User: The target is the histidine biosynthesis bifunctional protein HisIE from the Terrabacteria group, possibly just one domain: MIPAVVIEEDTKEVLMLAYMNEEAYDKTLETKRTWFYSRSRQSLWNKGGTSGNIQYVQSLYLDCDQDAIAVVVKQVGPACHTGEKTCFHYKII

The starting design is a nanobody, numbered sequentially along its chain: QVQLVESGGGLVQVGGSLRLSCVVSGSVRSLLLMGWYRQAPGKRREMVADIASGGSTKYAGSVKGRFTISRDNAKKTSYLQMNNVKPEDTGVYYCRLVSFGKYWGQGTQVTVSS

This is the structural model for those sequences.
């Protein structure tokens, strides 16, 4: 599995972090929508498939150590299931 | 299983050309990055060239302008075109694949002779 950092194209904001296995990655490329793998549910999931808050993939980048990817998207609606724009909405410092 | 098989190595004269090929076989689908590394005796293995699935490339400074990496995604194959070779290009050339794992070929010898 590989961690995927999802970034909003226009704002450069980090929207969320999730994980992809090879099947999730393949579906992401095929559909141009983000697909992830949940270890706790042991299943694929399409971000926004139920809510309509779709993430349209614009580009993908492999990090310099080839251990992570950055997924640049156009986000429909809020990215977080809580209704927040991003999943990183608890400020610690 | 994933296997990387290099071919095309051998003896080449200074200033000559050689083309290396690497074929990926097995149950891998996602070829995120394909590349070539080399190792001369007594030296560390060094990156020569990388090519991402989207076509972007990176080269070691010592080979830029002389070597060209390319790939054929349908054939799961990468190529290293080596032009104007120099004695310092001598070494074992290793194919590398980044997928949902990092894989190496067994290497092919390239020897540049004067």
């Amino acid at each position: 599995m590989i961690p995927a950092v999802v970034i909003e194209e226009d704002t450069k904001e980090v929207l969320m972090l999730a994980y992809m296995n090879e099947e999730a990655y393949d579906k992401t490329l095929e559909t141009k929508r983000t697909w992830f793998y949940s270890r706790s549910r042991q299943s694929l999931w399409n971000k926004g498939g139920t809510s309509g808050n779709i993430q349209y993939v614009q580009s993908l980048y492999l990090d310099c150590d080839q251990d992570a990817i950055a997924v640049v998207v156009k986000q429909v609606g809020p990215a977080c299931h809580t209704g927040e724009k991003t999943c990183f909405h608890y400020k610690i410092i | 299983q994933v296997q990387l098989v290099e071919s095309g190595g051998g003896l080449v004269q200074v200033g000559g050309s050689l083309r290396l090929s690497c074929v990926v076989s097995g149950s891998v689908r996602s070829l995120l990055l394909m590349g070539w590394y080399r190792q001369a005796p007594g030296k560390r293995r060094e990156m020569v060239a990388d090519i991402a699935s989207g076509g972007s490339t990176k080269y070691a400074g010592s080979v830029k302008g002389r070597f060209t990496i390319s790939r054929d995604n349908a054939k799961k194959t990468s190529y290293l075109q080596m032009n104007n070779v120099k004695p310092e290009d001598t070494g074992v050339y290793y194919c590398r694949l980044v997928s949902f794992g990092k894989y190496w070929g067994q290497g092919t010898q390239v020897t540049v002779s004067s």

How does it sit on the target?

Reply: The structures and all effects on binding here are a model's estimates, not measurements. In the binder's CDR1, R29 and S30 meet the acidic E22 and D26 on a target helix, L32 rests against target Y25 and L62, and L33 against L62 and Q66. In CDR3, F100 lies against target I2, N21, E22 and Y25, while R96, V98 and K102 gather around Q66 in a target loop. K102 also reaches that loop's D65 and D67.

User: Should I expect S30A to boost binding?

Reply: Yes, a boost is predicted. Alanine loses the serine's side-chain hydrogen bonds to target E22 and D26, but keeps the backbone bond to E22 and the packing against E22 and Y25. Binder R29 gains a salt bridge to E22, while K102 loses its bridge to D67. Removing the hydroxyl may leave E22 freer to pair with arginine. This candidate becomes the parent sequence.

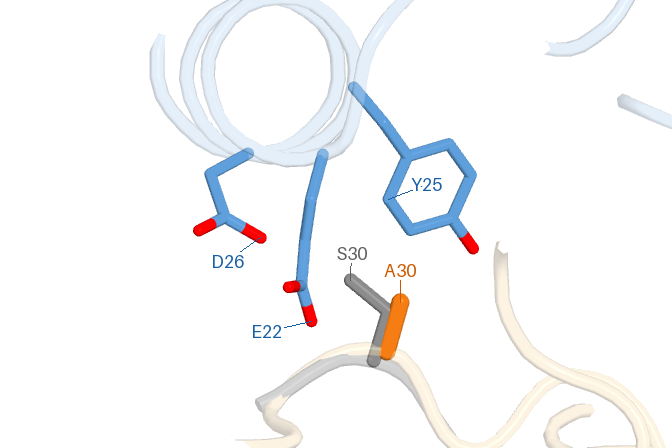
S30A beside target E22, Y25 and D26, with the old side chain gray, the new one orange and target residues blue. Dashes in these pictures mark polar contacts in a single prediction; some don't hold up in repeat predictions, and the text doesn't count them.

User: Up, down, or flat: predicted binding after S27Y/F100L?

Reply: Sharply down, with no reliable placement of the binder. In the parent sequence, S27 only grazes target E22, whereas F100 spreads across M1, I2, M20, N21, E22 and Y25. Leucine may cover that patch poorly, or tyrosine may crowd CDR1; this candidate cannot separate the two.

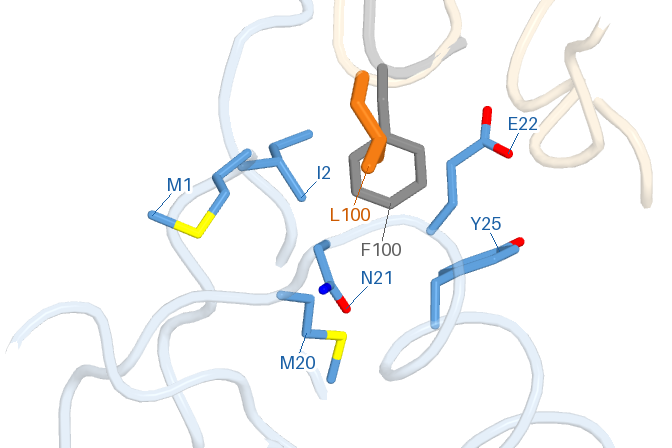
F100L with target M1, I2, M20, N21, E22 and Y25.

User: Say whether R29T hurts or helps binding to the target.

Reply: Neither, by the prediction. Threonine gives up arginine's salt bridges to target E22 and D26 but hydrogen-bonds to both, and the backbone bond to E22 remains. A short hydroxyl side chain apparently serves about as well as a positive charge here. The parent sequence keeps R29.

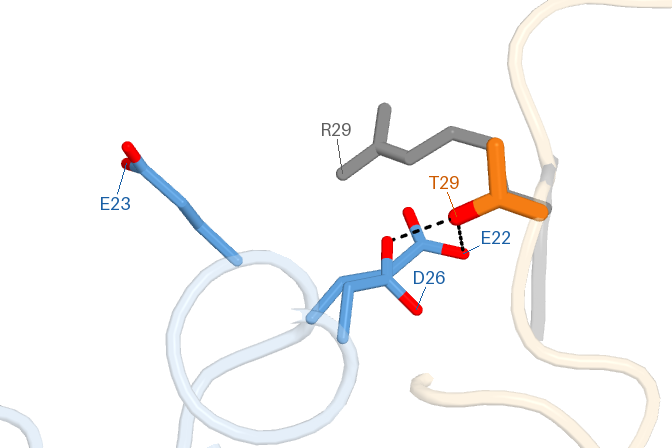
R29T with target E22, E23 and D26.

User: Is complex formation favoured or disfavoured by R96A/V98I?

Reply: Disfavoured, in the model. Alanine cannot replace R96's hydrogen bond to target Q66, though I98 touches Q66 as valine did. Binder K102 also loses its hold on D65 and Q66. The grip on this target loop seems to loosen as a whole, and either mutation could contribute.

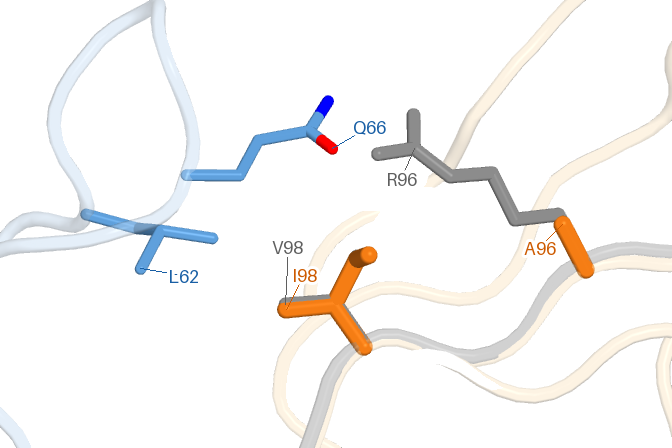
R96A/V98I with target L62 and Q66.

User: Should I expect L33D/R96I to strengthen binding?

Reply: No, expect a steep decline; the model finds no convincing pose. Aspartate puts a charge where L33 lay against target L62 and Q66, and isoleucine's side chain cannot make R96's hydrogen bond to Q66. Both are plausible mismatches.

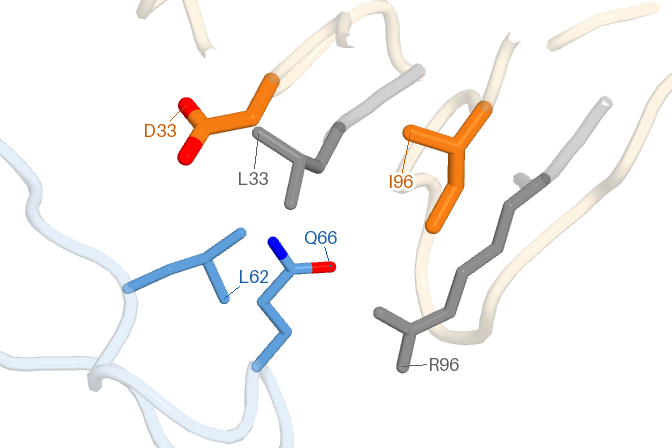
L33D/R96I with target L62 and Q66.

User: Does predicted binding go up, down, or stay flat after V28T/R29L?

Reply: Down. Binder position 28 remains marginal, with threonine just brushing target E22 and D26. Leucine at 29 keeps only the backbone bond to E22, and binder A30 stops packing against E22. Unlike threonine at 29, leucine offers the acids nothing polar in place of the salt bridges, which may explain the drop.

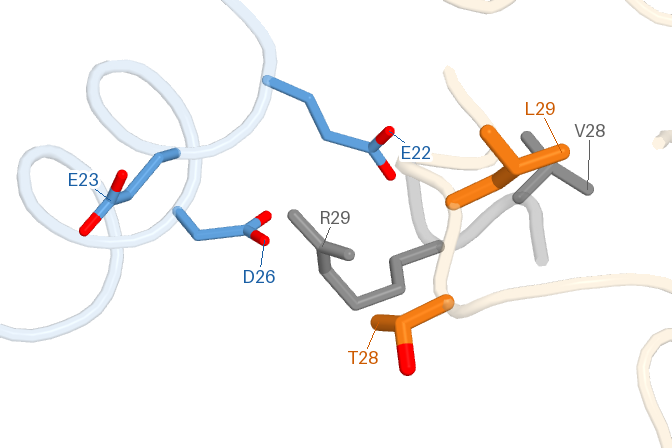
V28T/R29L with target E22, E23 and D26.

User: Tell me whether L33Q/K102R hurts or helps.

Reply: It is predicted to hurt. Arginine at 102 keeps lysine's backbone bond to target D65 and adds one to Q66. Glutamine at 33 still touches Q66 but loses L62. That lost hydrophobic contact is the likelier cost, though the mutations are not tested separately.

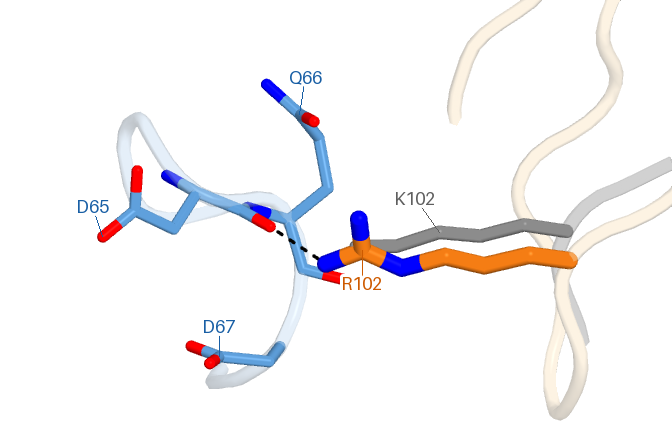
K102R with target D65, Q66 and D67.

User: Would R29G/S99L favour or disfavour the complex?

Reply: It is strongly disfavoured in the prediction, which yields no dependable pose. Glycine removes R29's salt bridges to target E22 and D26 and may make CDR1 floppier. Leucine adds bulk beside binder F100, where S99 only skims target I2 and E22. Either could unsettle the interface.

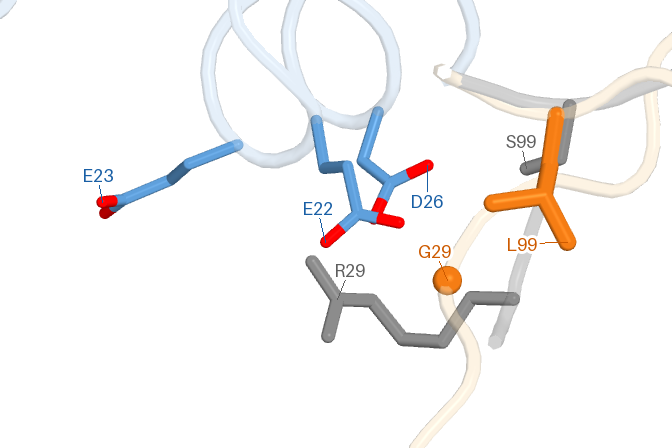
R29G/S99L with target E22, E23 and D26.

User: Should I expect a boost from L32I/S53Q?

Reply: Yes, a boost is computed. Isoleucine keeps leucine's contacts with target Y25 and L62. In CDR2, S53 hardly reaches Y25, but the longer glutamine hydrogen-bonds to it and lies against it. That new contact plausibly outweighs binder F100 losing touch with M20, although I32 may contribute too. Both mutations enter the parent sequence.

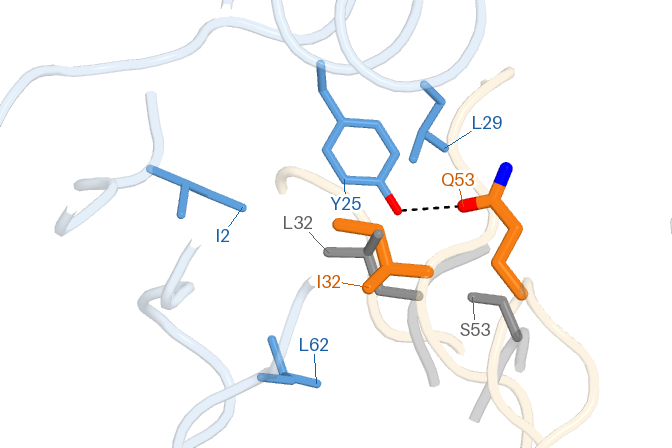
L32I/S53Q with target I2, Y25, L29 and L62.

User: Up, down, or flat: modelled binding after F100Y/K102N?

Reply: Far down, and the binder's position becomes uncertain. Tyrosine adds a hydroxyl to the ring that rests against target M1, I2, N21, E22 and Y25, where there may be no room for it. Asparagine is uncharged and possibly too short to reach D65 and Q66 as K102 does.

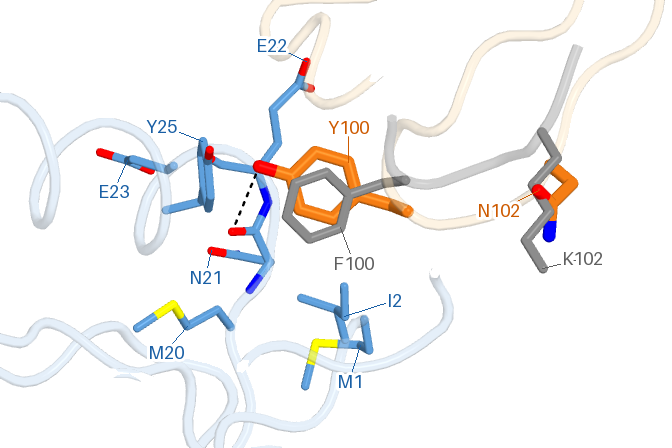
F100Y/K102N with target M1, I2, M20, N21, E22, E23 and Y25.

User: Say whether R29Y/D50E helps or hurts binding.

Reply: It hurts, according to the model. Tyrosine retains the backbone bond and packing with target E22 but loses the salt bridge to D26. In CDR2, glutamate turns D50's faint contact with target Q66 into a hydrogen bond, and binder F100 regains M20. Those gains may not repay losing D26, or the longer acid may carry its own cost.

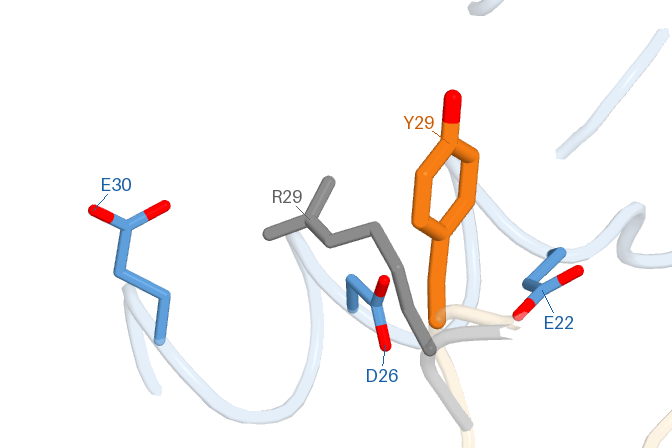
R29Y with target E22, D26 and E30.

User: Is complex formation favoured or disfavoured by L33I/F100Y?

Reply: Heavily disfavoured, with no trustworthy pose predicted. Isoleucine branches closer to the backbone than L33 and may fit differently against target L62 and Q66. Both candidates carrying F100Y lose their pose, which casts suspicion on adding a hydroxyl at the patch around target I2 and Y25, though neither isolates it.

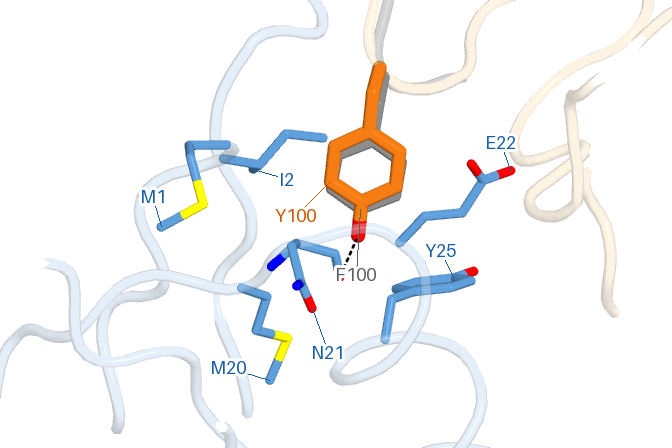
F100Y with target M1, I2, M20, N21, E22 and Y25.

User: Should I expect S27T/F100L to improve binding?

Reply: No, a decline is predicted. Threonine, like serine, scarcely meets target E22. Leucine at 100 keeps M1, I2, N21 and E22 but no longer reaches Y25, while binder V98 picks up L62. The lost contact between aromatic rings is a reasonable explanation. Since a pose survives here, F100L alone may not account for the larger drop with S27Y/F100L, although the parent sequence differs.

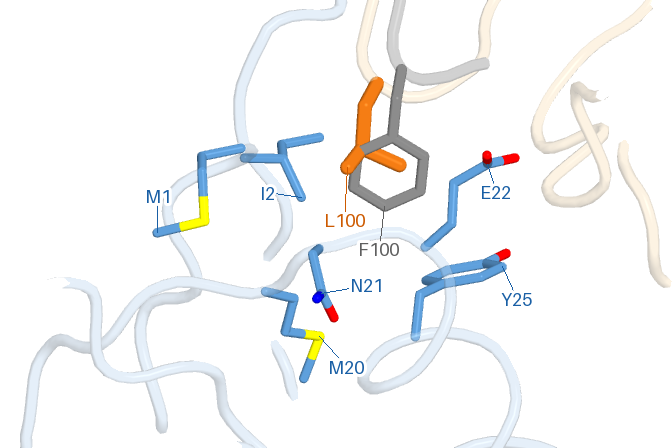
F100L with target M1, I2, M20, N21, E22 and Y25.

User: Up, down, or flat: expected binding after V28R/R29T?

Reply: Up. V28 only grazes target E22, whereas arginine there forms a salt bridge with it. Threonine at 29 trades the salt bridge to D26 for hydrogen bonds to E22 and D26, keeping the backbone bond. R29T alone is neutral in an earlier parent sequence, so the gain probably comes from R28 or from the pairing. Both mutations are carried forward.

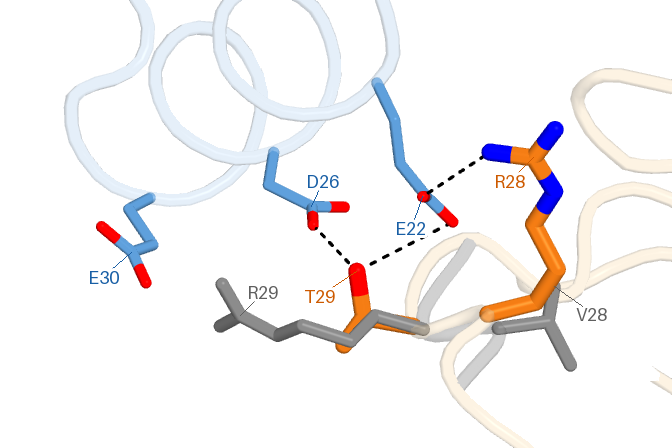
V28R/R29T with target E22, D26 and E30.

User: Does S99M hurt or help?

Reply: It is predicted to hurt badly. Serine lightly touches target I2 and E22, and methionine only brushes E22. Binder T29 gains packing against E22 while A30 loses it. These small changes do not explain so large a drop. Bulk at 99 may disturb CDR3's shape, which would also fit the result with R29G/S99L.

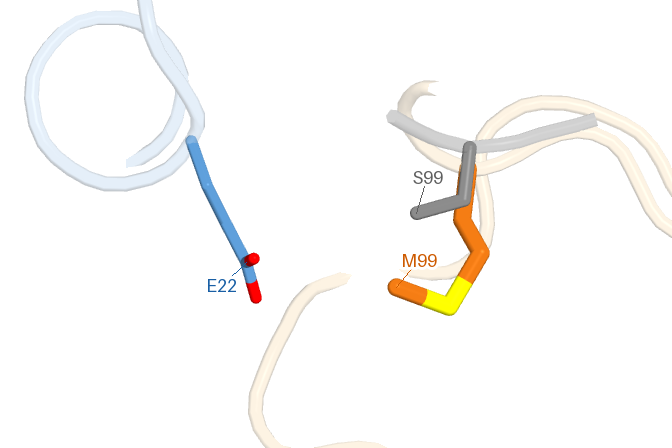
S99M with target E22.

User: Is the complex favoured or disfavoured by I32F/V98Q?

Reply: Strongly disfavoured in the model, and the pose shifts. Phenylalanine still meets target Y25 and L62, but glutamine at 98 lies against D67 instead of Q66. Binder R28 switches its salt bridge from E22 to D26, T29 loses its bond to D26, and A30 stops packing against E22, while F100 gains a backbone bond with M1. The larger side chains may push the binder out of its fit.

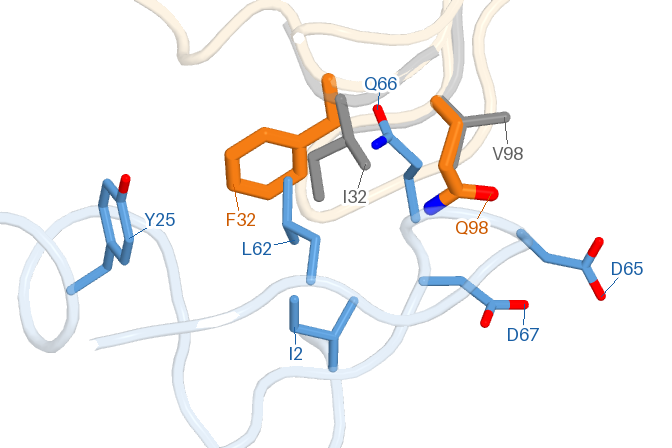
I32F/V98Q with target I2, Y25, L62, D65, Q66 and D67, with the old binder laid onto the new pose.

User: Which design comes out best overall?

Reply: The one carrying V28R/R29T/S30A/L32I/S53Q, which has a confidently modelled interface and is predicted to bind far better than the start: QVQLVESGGGLVQVGGSLRLSCVVSGSRTALILMGWYRQAPGKRREMVADIAQGGSTKYAGSVKGRFTISRDNAKKTSYLQMNNVKPEDTGVYYCRLVSFGKYWGQGTQVTVSS

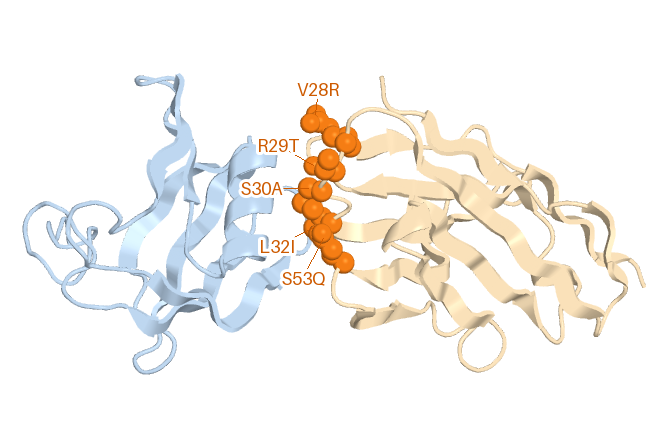
The whole final complex, with the target pale blue, the binder pale orange and side chains that differ from the start as orange spheres.

User: What does this target want from a binder?

Reply: At the target's acidic E22 and D26, the predictions favour a positive charge and hydrogen-bond donors, supplied by binder R28 and T29. Alanine is preferred to serine at 30, and the backbones of both 29 and 30 bond to E22. Around target Y25 and L62, they favour medium-sized aliphatic side chains, I32 and L33, with Q53 reaching in to hydrogen-bond to Y25. Binder F100 covers the patch from M1 and I2 to Y25, while R96, V98 and K102 hold the target loop at D65 and Q66.

The clearest thing to avoid is bulk at binder position 99, since S99M alone causes a large predicted loss. With less certainty, because the mutations come in pairs, the predictions also argue against replacing F100, putting polar residues at 33, removing R96, placing glycine, leucine or tyrosine at 29, and combining phenylalanine at 32 with glutamine at 98.